User: A lysine on one helix of this target, a Pseudomonas helix-turn-helix transcriptional regulator, meets both chains of my antibody Fv. What surrounds it?

Target: MPTIAVRLKIERKRLELTQAEMAERCGISREIWCRYEQGKGLPGSEVLQAFLKAGGNVHFVLSGESPAEETLLIERFRACPKVLQDAILRALKTEH

Starting design: VH: QVQLVQSGAEVKKPGASVKVSCETSGYDFGFYELSWVRQAPGHGLEWMGWIIAYYSLKNYAQKLQGRVTMTTDTSTSTAYMELRSLRSDDTAVYYCARDNEATTVPDYWGQGTLVTVSS VL: DIQMTQSPSSVSASVGDRVTITCRASQGDDIELAWFQHKPGKAPKLLIYAASKLQSGVPSRFSGSGSGTDFTLTISSLQPEDFATYYCQQDDDSSLTFGQGTRLEIK

The predicted pose of the binder on its target:
């Protein structure tokens, strides 16, 4: 099972941010962020709130639960033009 | 223990493609960055790209864009590197390597796969 | 991609000598710099990470220094097993690039 440190790193890479860019958004130094990714500390609530505002999936980071395909699906859906979003929602209608 | 075991040596002609496999064990495969690195005879190490199977994240070396594809199969914990339109200067030993979270650099290496491209 | 230039390309030295190898990045301020030792027929071996941190199991005669774009690997007292090719490697969070290598040969 990957650690919080590992999940922080893959979330940052999903967001396409360098350690310096993520640290800036969290109001801390790059060195402090790097220590979090090495498992040499745990971000406090203020850092996690900033991480969430930067687009980080805090639930996944803390719990390890959030299927990757669901995260990517939501991100890609939000990037679509509205016409395509509407078409996707129509296509995903559940037939029970 | 982390282990990376690569597929065997290959001989190819110019213009062909090659797909090298890297079978992993001893860790949660999809959560760690795995890089491909090659070394041509008489040359230094050349990074080719990395992949993280979780989220299907990847980045390729600029020189290889358009010719390389890196993929994974999580059911077998195996990574693949495919290099297309082979040239004689693609003759090299190809390595897969996994990063170590404590060092943040490739620290676990496969045994290497020799790919020879000759006319 | 950042280019890494090593100097010298080769060095001839005797057991017990102090050897210094340098590495310069073409650009960047936040380079995660590592040093690897590579011997024929073997996978590269990590010596130094984060510019100056010694990897577990690596002898203390190896040390690294530098920041910004200029970095140095030092071997304080060369041993017979240290004859190899040495590579610097940068990690700027999007790509990893190696220097061209420095071949260390026995005199």
């Amino acid at each position: 099972m990957p650690t919080i440190a590992v999940r922080l790193k893959i979330e940052r890479k999903r967001l396409e941010l360098t350690q310096a860019e993520m640290a800036e958004r969290c109001g801390i130094s790059r060195e402090i962020w790097c220590r979090y990714e090495q498992g040499k500390g745990l971000p406090g609530s203020e850092v996690l709130q900033a991480f969430l505002k930067a687009g980080g999936n805090v639930h996944f980071v803390l719990s390890g639960e959030s299927p990757a395909e669901e995260t990517l699906l939501i991100e890609r859906f939000r990037a679509c033009p509205k016409v395509l979003q509407d078409a996707i929602l129509r296509a995903l209608k559940t037939e029970h | 223990q982390v282990q990376l075991v690569q597929s065997g040596a290959e001989v190819k002609k110019p213009g062909a493609s090659v797909k090298v496999s890297c079978e992993t064990s001893g860790y949660d495969f999809g959560f760690y960055e795995l890089s491909w690195v090659r070394q041509a005879p008489g040359h230094g190490l050349e990074w080719m790209g990395w992949i993280i199977a979780y989220y299907s994240l990847k980045n390729y070396a600029q020189k290889l864009q358009g010719r390389v594809t890196m993929t994974t199969d999580t059911s077998t914990s195996t990574a693949y590197m495919e290099l297309r339109s082979l040239r004689s200067d693609d003759t090299a030993v190809y390595y897969c390597a996994r990063d170590n979270e404590a060092t943040t650099v490739p620290d676990y290496w496969g045994q290497g796969t020799l790919v020879t491209v000759s006319s | 991609d950042i280019q890494m230039t090593q100097s010298p390309s080769s060095v001839s030295a005797s057991v017990g000598d102090r050897v210094t190898i340098t590495c310069r990045a073409s650009q960047g301020d936040d380079i995660e710099l590592a040093w690897f030792q590579h011997k024929p027929g073997k996978a590269p071996k990590l010596l130094i990470y984060a510019a100056s941190k010694l990897q577990s199991g690596v002898p203390s005669r190896f040390s690294g220094s530098g920041s910004g774009t200029d970095f140095t690997l030092t071997i304080s007292s060369l041993q017979p097993e240290d004859f190899a090719t040495y590579y610097c490697q940068q990690d700027d969070d999007s790509s990893l690039t190696f220097g061209q290598g420095t071949r260390l040969e026995i005199k």

Expert: Numbering sequentially along each chain, that is target Lys13. It pairs with heavy-chain Glu33, rests against heavy-chain Trp50 and Leu57, and has a backbone hydrogen bond with light-chain Asp93. All structures and outcomes here are computed predictions, not measurements.

User: What about heavy-chain Asp28Val and Tyr55Lys?

Expert: Asp28 hydrogen-bonds to target Met1's backbone, and Tyr55 to target Glu11 while touching Arg14. The pair is expected to hurt, and no reliable pose emerges. Lost bonds or repulsion from that arginine could be responsible. The start remains the baseline, our best design so far.

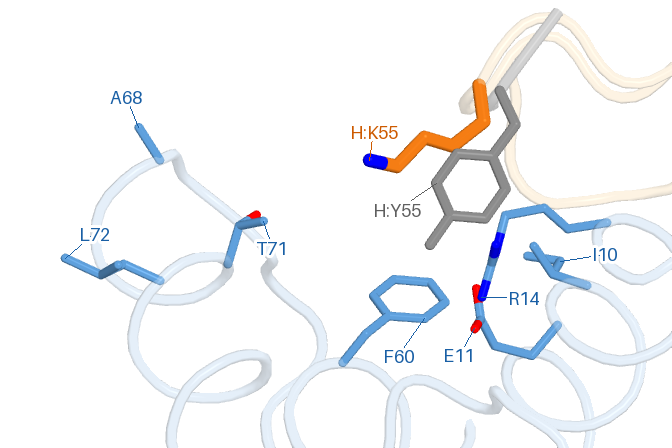
Heavy-chain Tyr55Lys near target Glu11 and Arg14, with the old side chain gray, the new orange and target residues blue. In every panel, a dashed line is a polar contact in that particular model; the text follows the consensus of the predictions, so the two can differ.

User: And light-chain Asp92Asn with Ser94Leu?

Expert: Asp92 grazes target Thr18, while Ser94 has no lasting contact. The prediction is neutral, so the baseline stays. Asn92 still grazes that threonine, and Leu94 reaches target Glu16 and Thr18, apparently without net benefit.

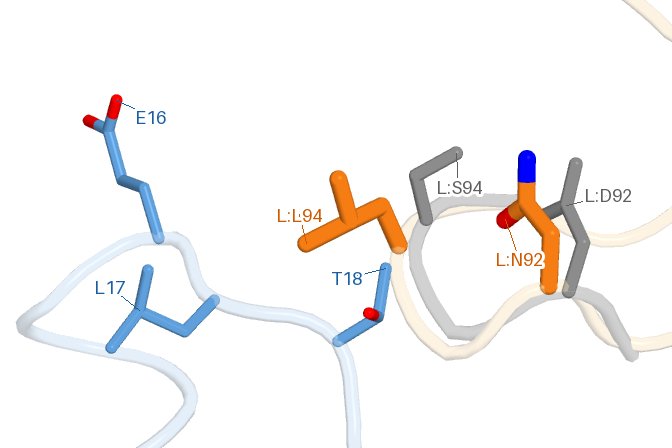
Light-chain Ser94Leu and Asp92Asn beside target Glu16, Leu17 and Thr18.

User: Heavy-chain Tyr54Trp, Glu101Arg and Ala102Val, plus light-chain Glu32Leu?

Expert: Tyr54 lies against target Ile10 and Phe60, Glu101 and Ala102 skim target Gln38, and Glu32 pairs with target Arg30. This candidate is predicted to be strongly deleterious. Its placement is uncertain, but added bulk and positive charge may suit this basic site poorly.

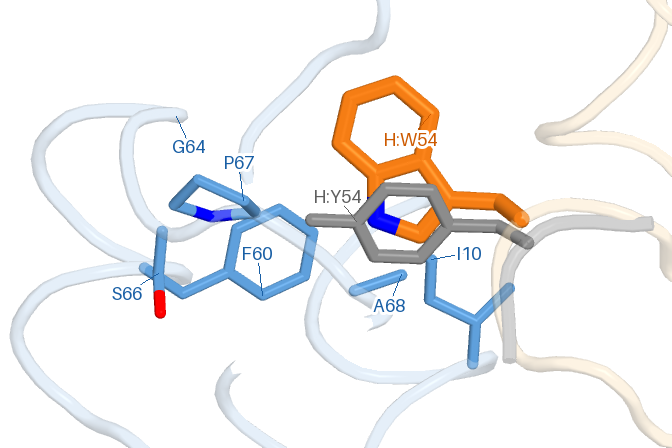
Heavy-chain Tyr54Trp overlaid on the baseline pose near target Ile10 and Phe60.

User: How about heavy-chain Tyr32Val and Glu101Ile?

Expert: Tyr32 covers target Val6, which Glu101 only brushes. The mutations are expected to hurt badly, leaving no dependable pose. Valine may be too short to replace the ring.

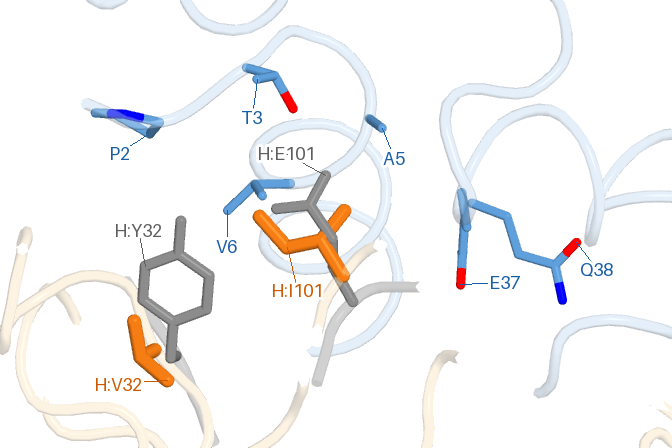
Heavy-chain Glu101Ile and Tyr32Val around target Val6.

User: Heavy-chain Phe31Leu, Tyr32Met, Leu57Glu and Glu101Thr?

Expert: Phe31 contacts target Pro2, Ile10 and Phe60; Leu57 contacts target Lys13 and Arg14; Tyr32 and Glu101 border target Val6. A strongly deleterious effect is predicted. The contacts are unresolved, though removing two aromatic rings plausibly weakens nonpolar packing.

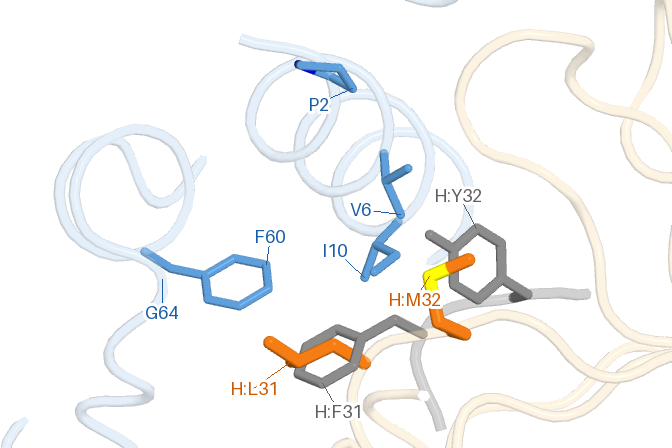
Heavy-chain Phe31Leu and Tyr32Met near target Pro2, Val6 and Ile10.

User: What do heavy-chain Ile52Met and Asp99Thr do?

Expert: Ile52 touches target Ile10, and Asp99 forms a salt bridge with target Lys9. Replacing them is expected to hurt greatly. No trustworthy structure results, but threonine's lack of charge is a possible cause.

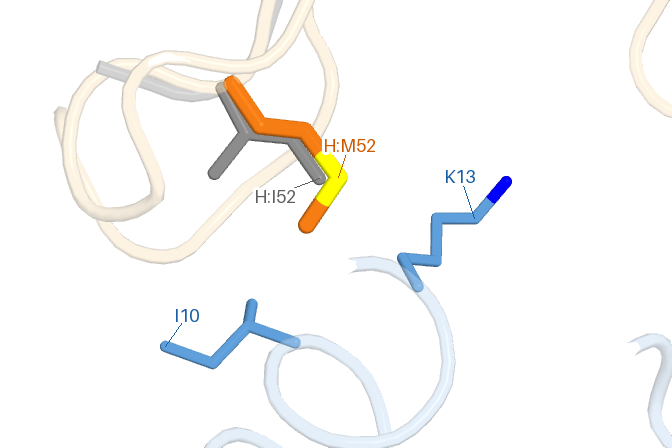
Heavy-chain Ile52Met overlaid on the baseline pose beside target Ile10 and Lys13.

User: Heavy-chain Trp50His and Leu57Glu, with light-chain Asp30Trp and Glu32Asn?

Expert: Trp50 and Leu57 press against target Lys13, and both light-chain acids pair with target Arg30. This is predicted to be highly deleterious, with no settled pose, perhaps because packing and charge pairing are disturbed together.

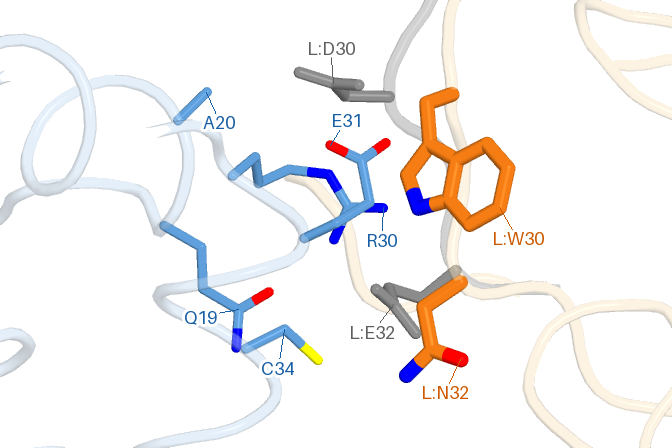
Light-chain Asp30Trp and Glu32Asn overlaid on the baseline pose near target Arg30.

User: And heavy-chain Asp28Arg with Ala102His?

Expert: Asp28 contacts target Met1 and Pro2, while Ala102 just reaches target Gln38. The pair is expected to hurt severely. The geometry is unclear, but arginine may be unwelcome near the target's positive amino terminus.

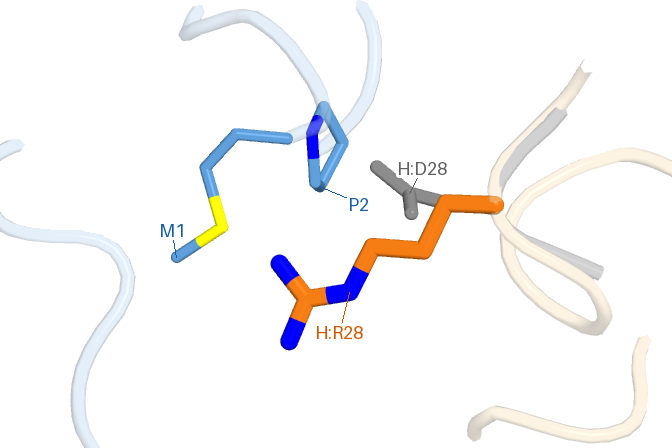
Heavy-chain Asp28Arg overlaid on the baseline pose by target Met1 and Pro2.

User: Heavy-chain Glu101Ser and Asp107Tyr?

Expert: Glu101 lightly touches target Val6, Glu37 and Gln38; Asp107 has no consistent target partner. The prediction is strongly deleterious, without a credible pose. These sparse contacts don't explain it.

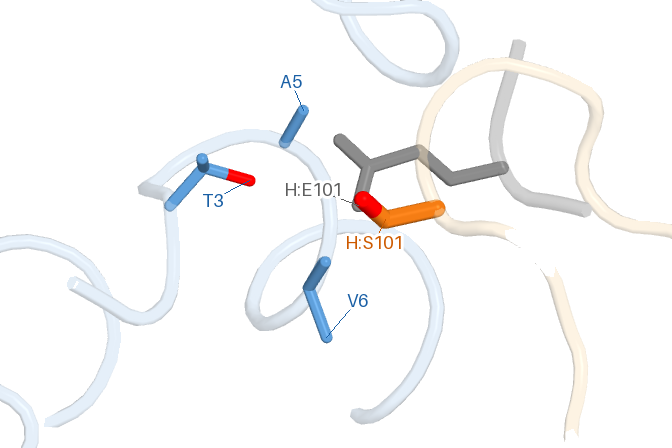
Heavy-chain Glu101Ser near target Thr3, Ala5 and Val6.

User: And heavy-chain Phe31Leu with Tyr55Phe?

Expert: Phe31 lies over target Pro2, Ile10 and Phe60, while Tyr55 hydrogen-bonds to target Glu11. Together the mutations are predicted to be severely deleterious, and the binder's position is left uncertain. Leucine may cover less of the nonpolar patch, and phenylalanine lacks the hydroxyl for that bond.

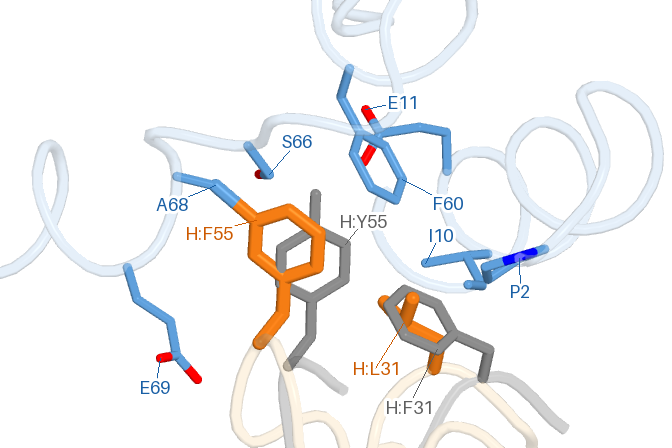
Heavy-chain Tyr55Phe and Phe31Leu near target Pro2, Ile10, Glu11 and Phe60.

User: What about heavy-chain Trp50Asp and Glu101Trp?

Expert: Trp50 rests against target Lys13, and Glu101 sits loosely by target Val6. This candidate is expected to hurt a great deal and cannot be placed reliably. Aspartate complements lysine's charge, but probably cannot replace a broad ring.

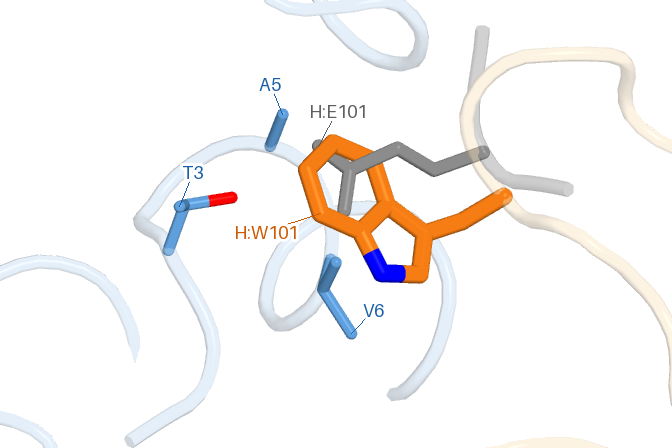
Heavy-chain Glu101Trp beside target Thr3, Ala5 and Val6.

User: Heavy-chain Phe31Tyr and Glu33Met?

Expert: Phe31 covers target Pro2, Ile10 and Phe60, and Glu33 pairs with target Lys13. The combination is predicted to be very deleterious. No clear pose forms; losing the lysine's charge partner is a likely cause.

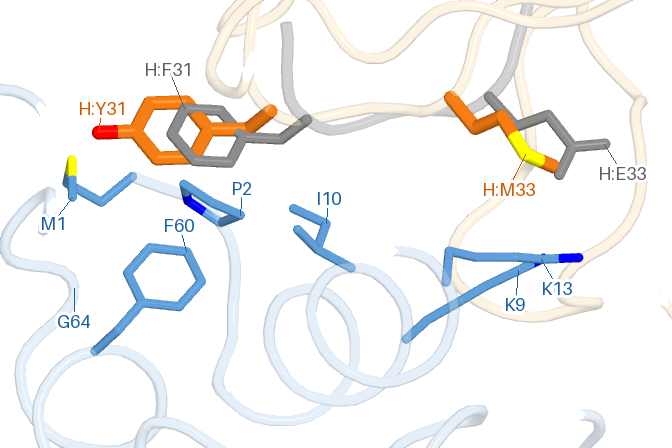
Heavy-chain Phe31Tyr and Glu33Met near target Ile10 and Lys13.

User: How do light-chain Lys53Gln and Asp93Ser fare?

Expert: Lys53 sits near the like-charged target Lys40. Asp93 forms a salt bridge with target Arg12 and contacts Lys13, Thr18 and Gln19. The effect is predicted to be neutral, so neither mutation is kept. Gln53 makes no steady contact, and Ser93 hydrogen-bonds to target Arg12, retaining the other partners. Light-chain Asp30 gains target Ala20, but light-chain Glu32 loses its salt bridge, so gains and losses may cancel.

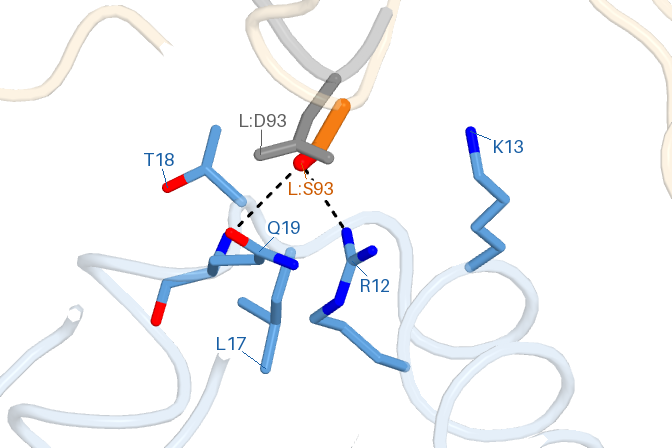
Light-chain Asp93Ser beside target Arg12, Lys13 and Thr18.

User: Heavy-chain Phe31Tyr and Thr104Gln, with light-chain Asp92Asn and Asp93Gly?

Expert: Phe31 meets target Pro2, Ile10 and Phe60; Thr104 skims target Gln38; Asp92 grazes target Thr18; Asp93 pairs with target Arg12. This candidate is expected to help and becomes the baseline. Gln104 hydrogen-bonds to target Lys9 and the Glu37 backbone, and heavy-chain Glu33 also reaches that lysine. Gly93 makes backbone bonds with target Arg12 and Lys13, while Asn92 stays peripheral. Tyr31 loses target Phe60, and heavy-chain Asp28 its hydrogen bond. Glutamine's longer reach may outweigh the losses, though no mutation is isolated.

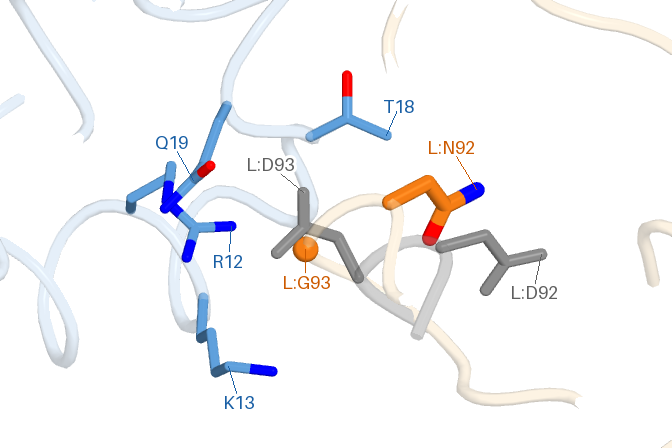
Light-chain Asp93Gly and Asp92Asn near target Arg12, Lys13 and Thr18.

User: And heavy-chain Ala102Glu with light-chain Glu32Gly?

Expert: Ala102 now has a backbone hydrogen bond with target Gln38; Glu32 pairs with target Arg30 and touches Cys34. The prediction is beneficial, and both mutations carry forward. Glu102 keeps the bond and adds a salt bridge to target Lys40. That may compensate for Gly32 scarcely reaching the arginine and heavy-chain Glu33 releasing target Lys9.

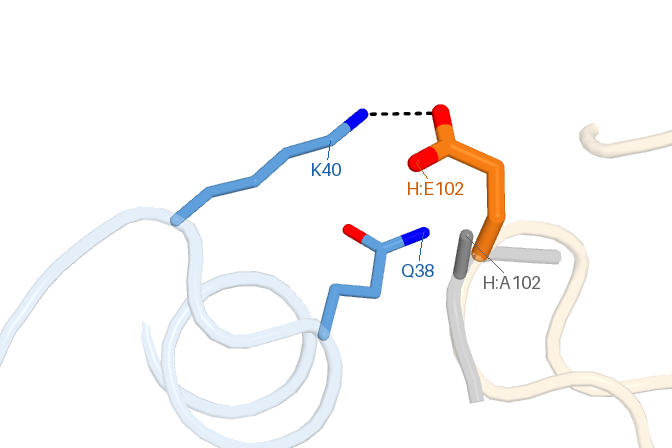
Heavy-chain Ala102Glu with target Gln38 and Lys40.

User: Heavy-chain Trp50Asp, Ile52Trp, Tyr54Trp and Glu102Asn?

Expert: Trp50 and, faintly, Ile52 touch target Lys13. Tyr54 meets target Phe60 and Ala68 and bonds to Ser66's backbone; Glu102 pairs with target Lys40. These mutations are expected to hurt sharply, leaving the pose undetermined. Crowding, lost packing and lost charge could all contribute.

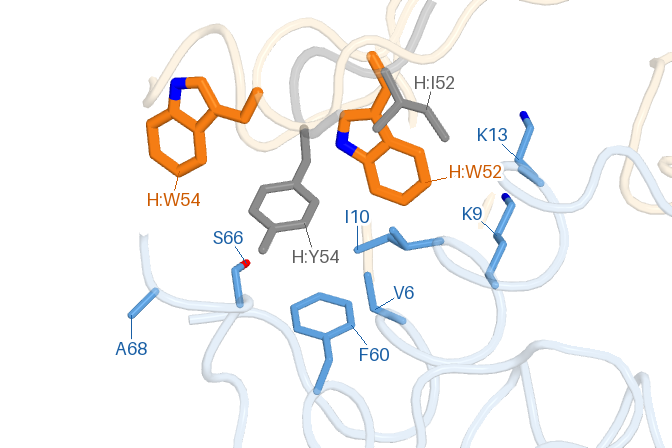
Heavy-chain Ile52Trp and Tyr54Trp near target Ile10, Lys13 and Phe60.

User: Heavy-chain Tyr54Phe and Glu101Val?

Expert: Tyr54 has those same contacts, and Glu101 leans on target Val6. The pair is predicted to be beneficial and is kept. Phe54 nestles against target Ile10, Phe60 and Ser66, Val101 meets target Gln38, and heavy-chain Gln104 gains a hydrogen bond to target Gln19. Shedding polar groups may make burial easier, though the two contributions cannot be separated.

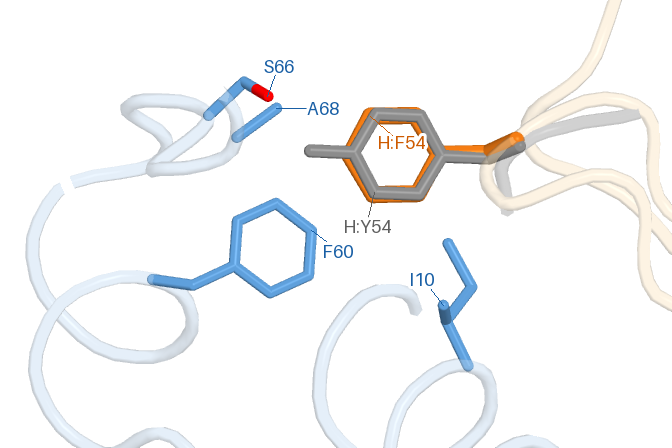
Heavy-chain Tyr54Phe beside target Ile10, Phe60 and Ser66.

User: Which design is best overall?

Expert: That last candidate, predicted to be far better than the start: VH: QVQLVQSGAEVKKPGASVKVSCETSGYDFGYYELSWVRQAPGHGLEWMGWIIAFYSLKNYAQKLQGRVTMTTDTSTSTAYMELRSLRSDDTAVYYCARDNVETQVPDYWGQGTLVTVSS VL: DIQMTQSPSSVSASVGDRVTITCRASQGDDIGLAWFQHKPGKAPKLLIYAASKLQSGVPSRFSGSGSGTDFTLTISSLQPEDFATYYCQQDNGSSLTFGQGTRLEIK

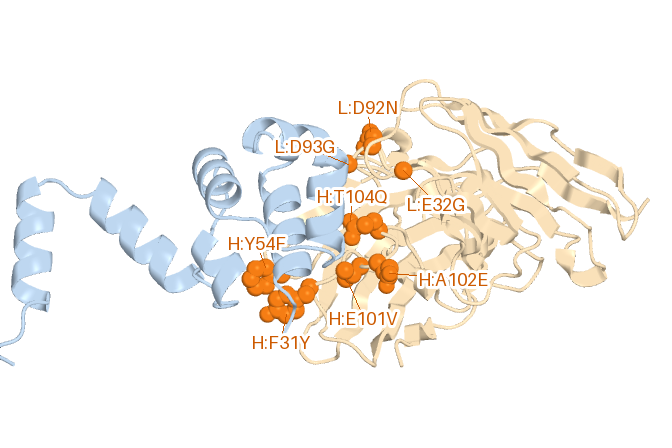
The final complex, with the target pale blue, the binder pale orange and mutated side chains as orange spheres.

User: What does this target want from a binder?

Expert: The predictions favor acids at heavy-chain 33 and 99 for target Lys13 and Lys9, with heavy-chain Trp50, Ile52 and Leu57 around the former. They favor aromatic rings at heavy-chain 31, 32 and 54 over target Pro2, Val6, Ile10 and Phe60, and hydrogen bonds from heavy-chain Asp28, Tyr55 and Gln104.

Heavy-chain Val101 and Glu102 and light-chain Gly32, Asn92 and Gly93 belong to favored combinations, although Glu102's salt bridge is absent from the final model. The light-chain salt bridges appear dispensable. The predictions disfavor combinations that remove heavy-chain Glu33 or Asp99, strip the contacting rings, enlarge heavy-chain 52 or 54, or add positive charge.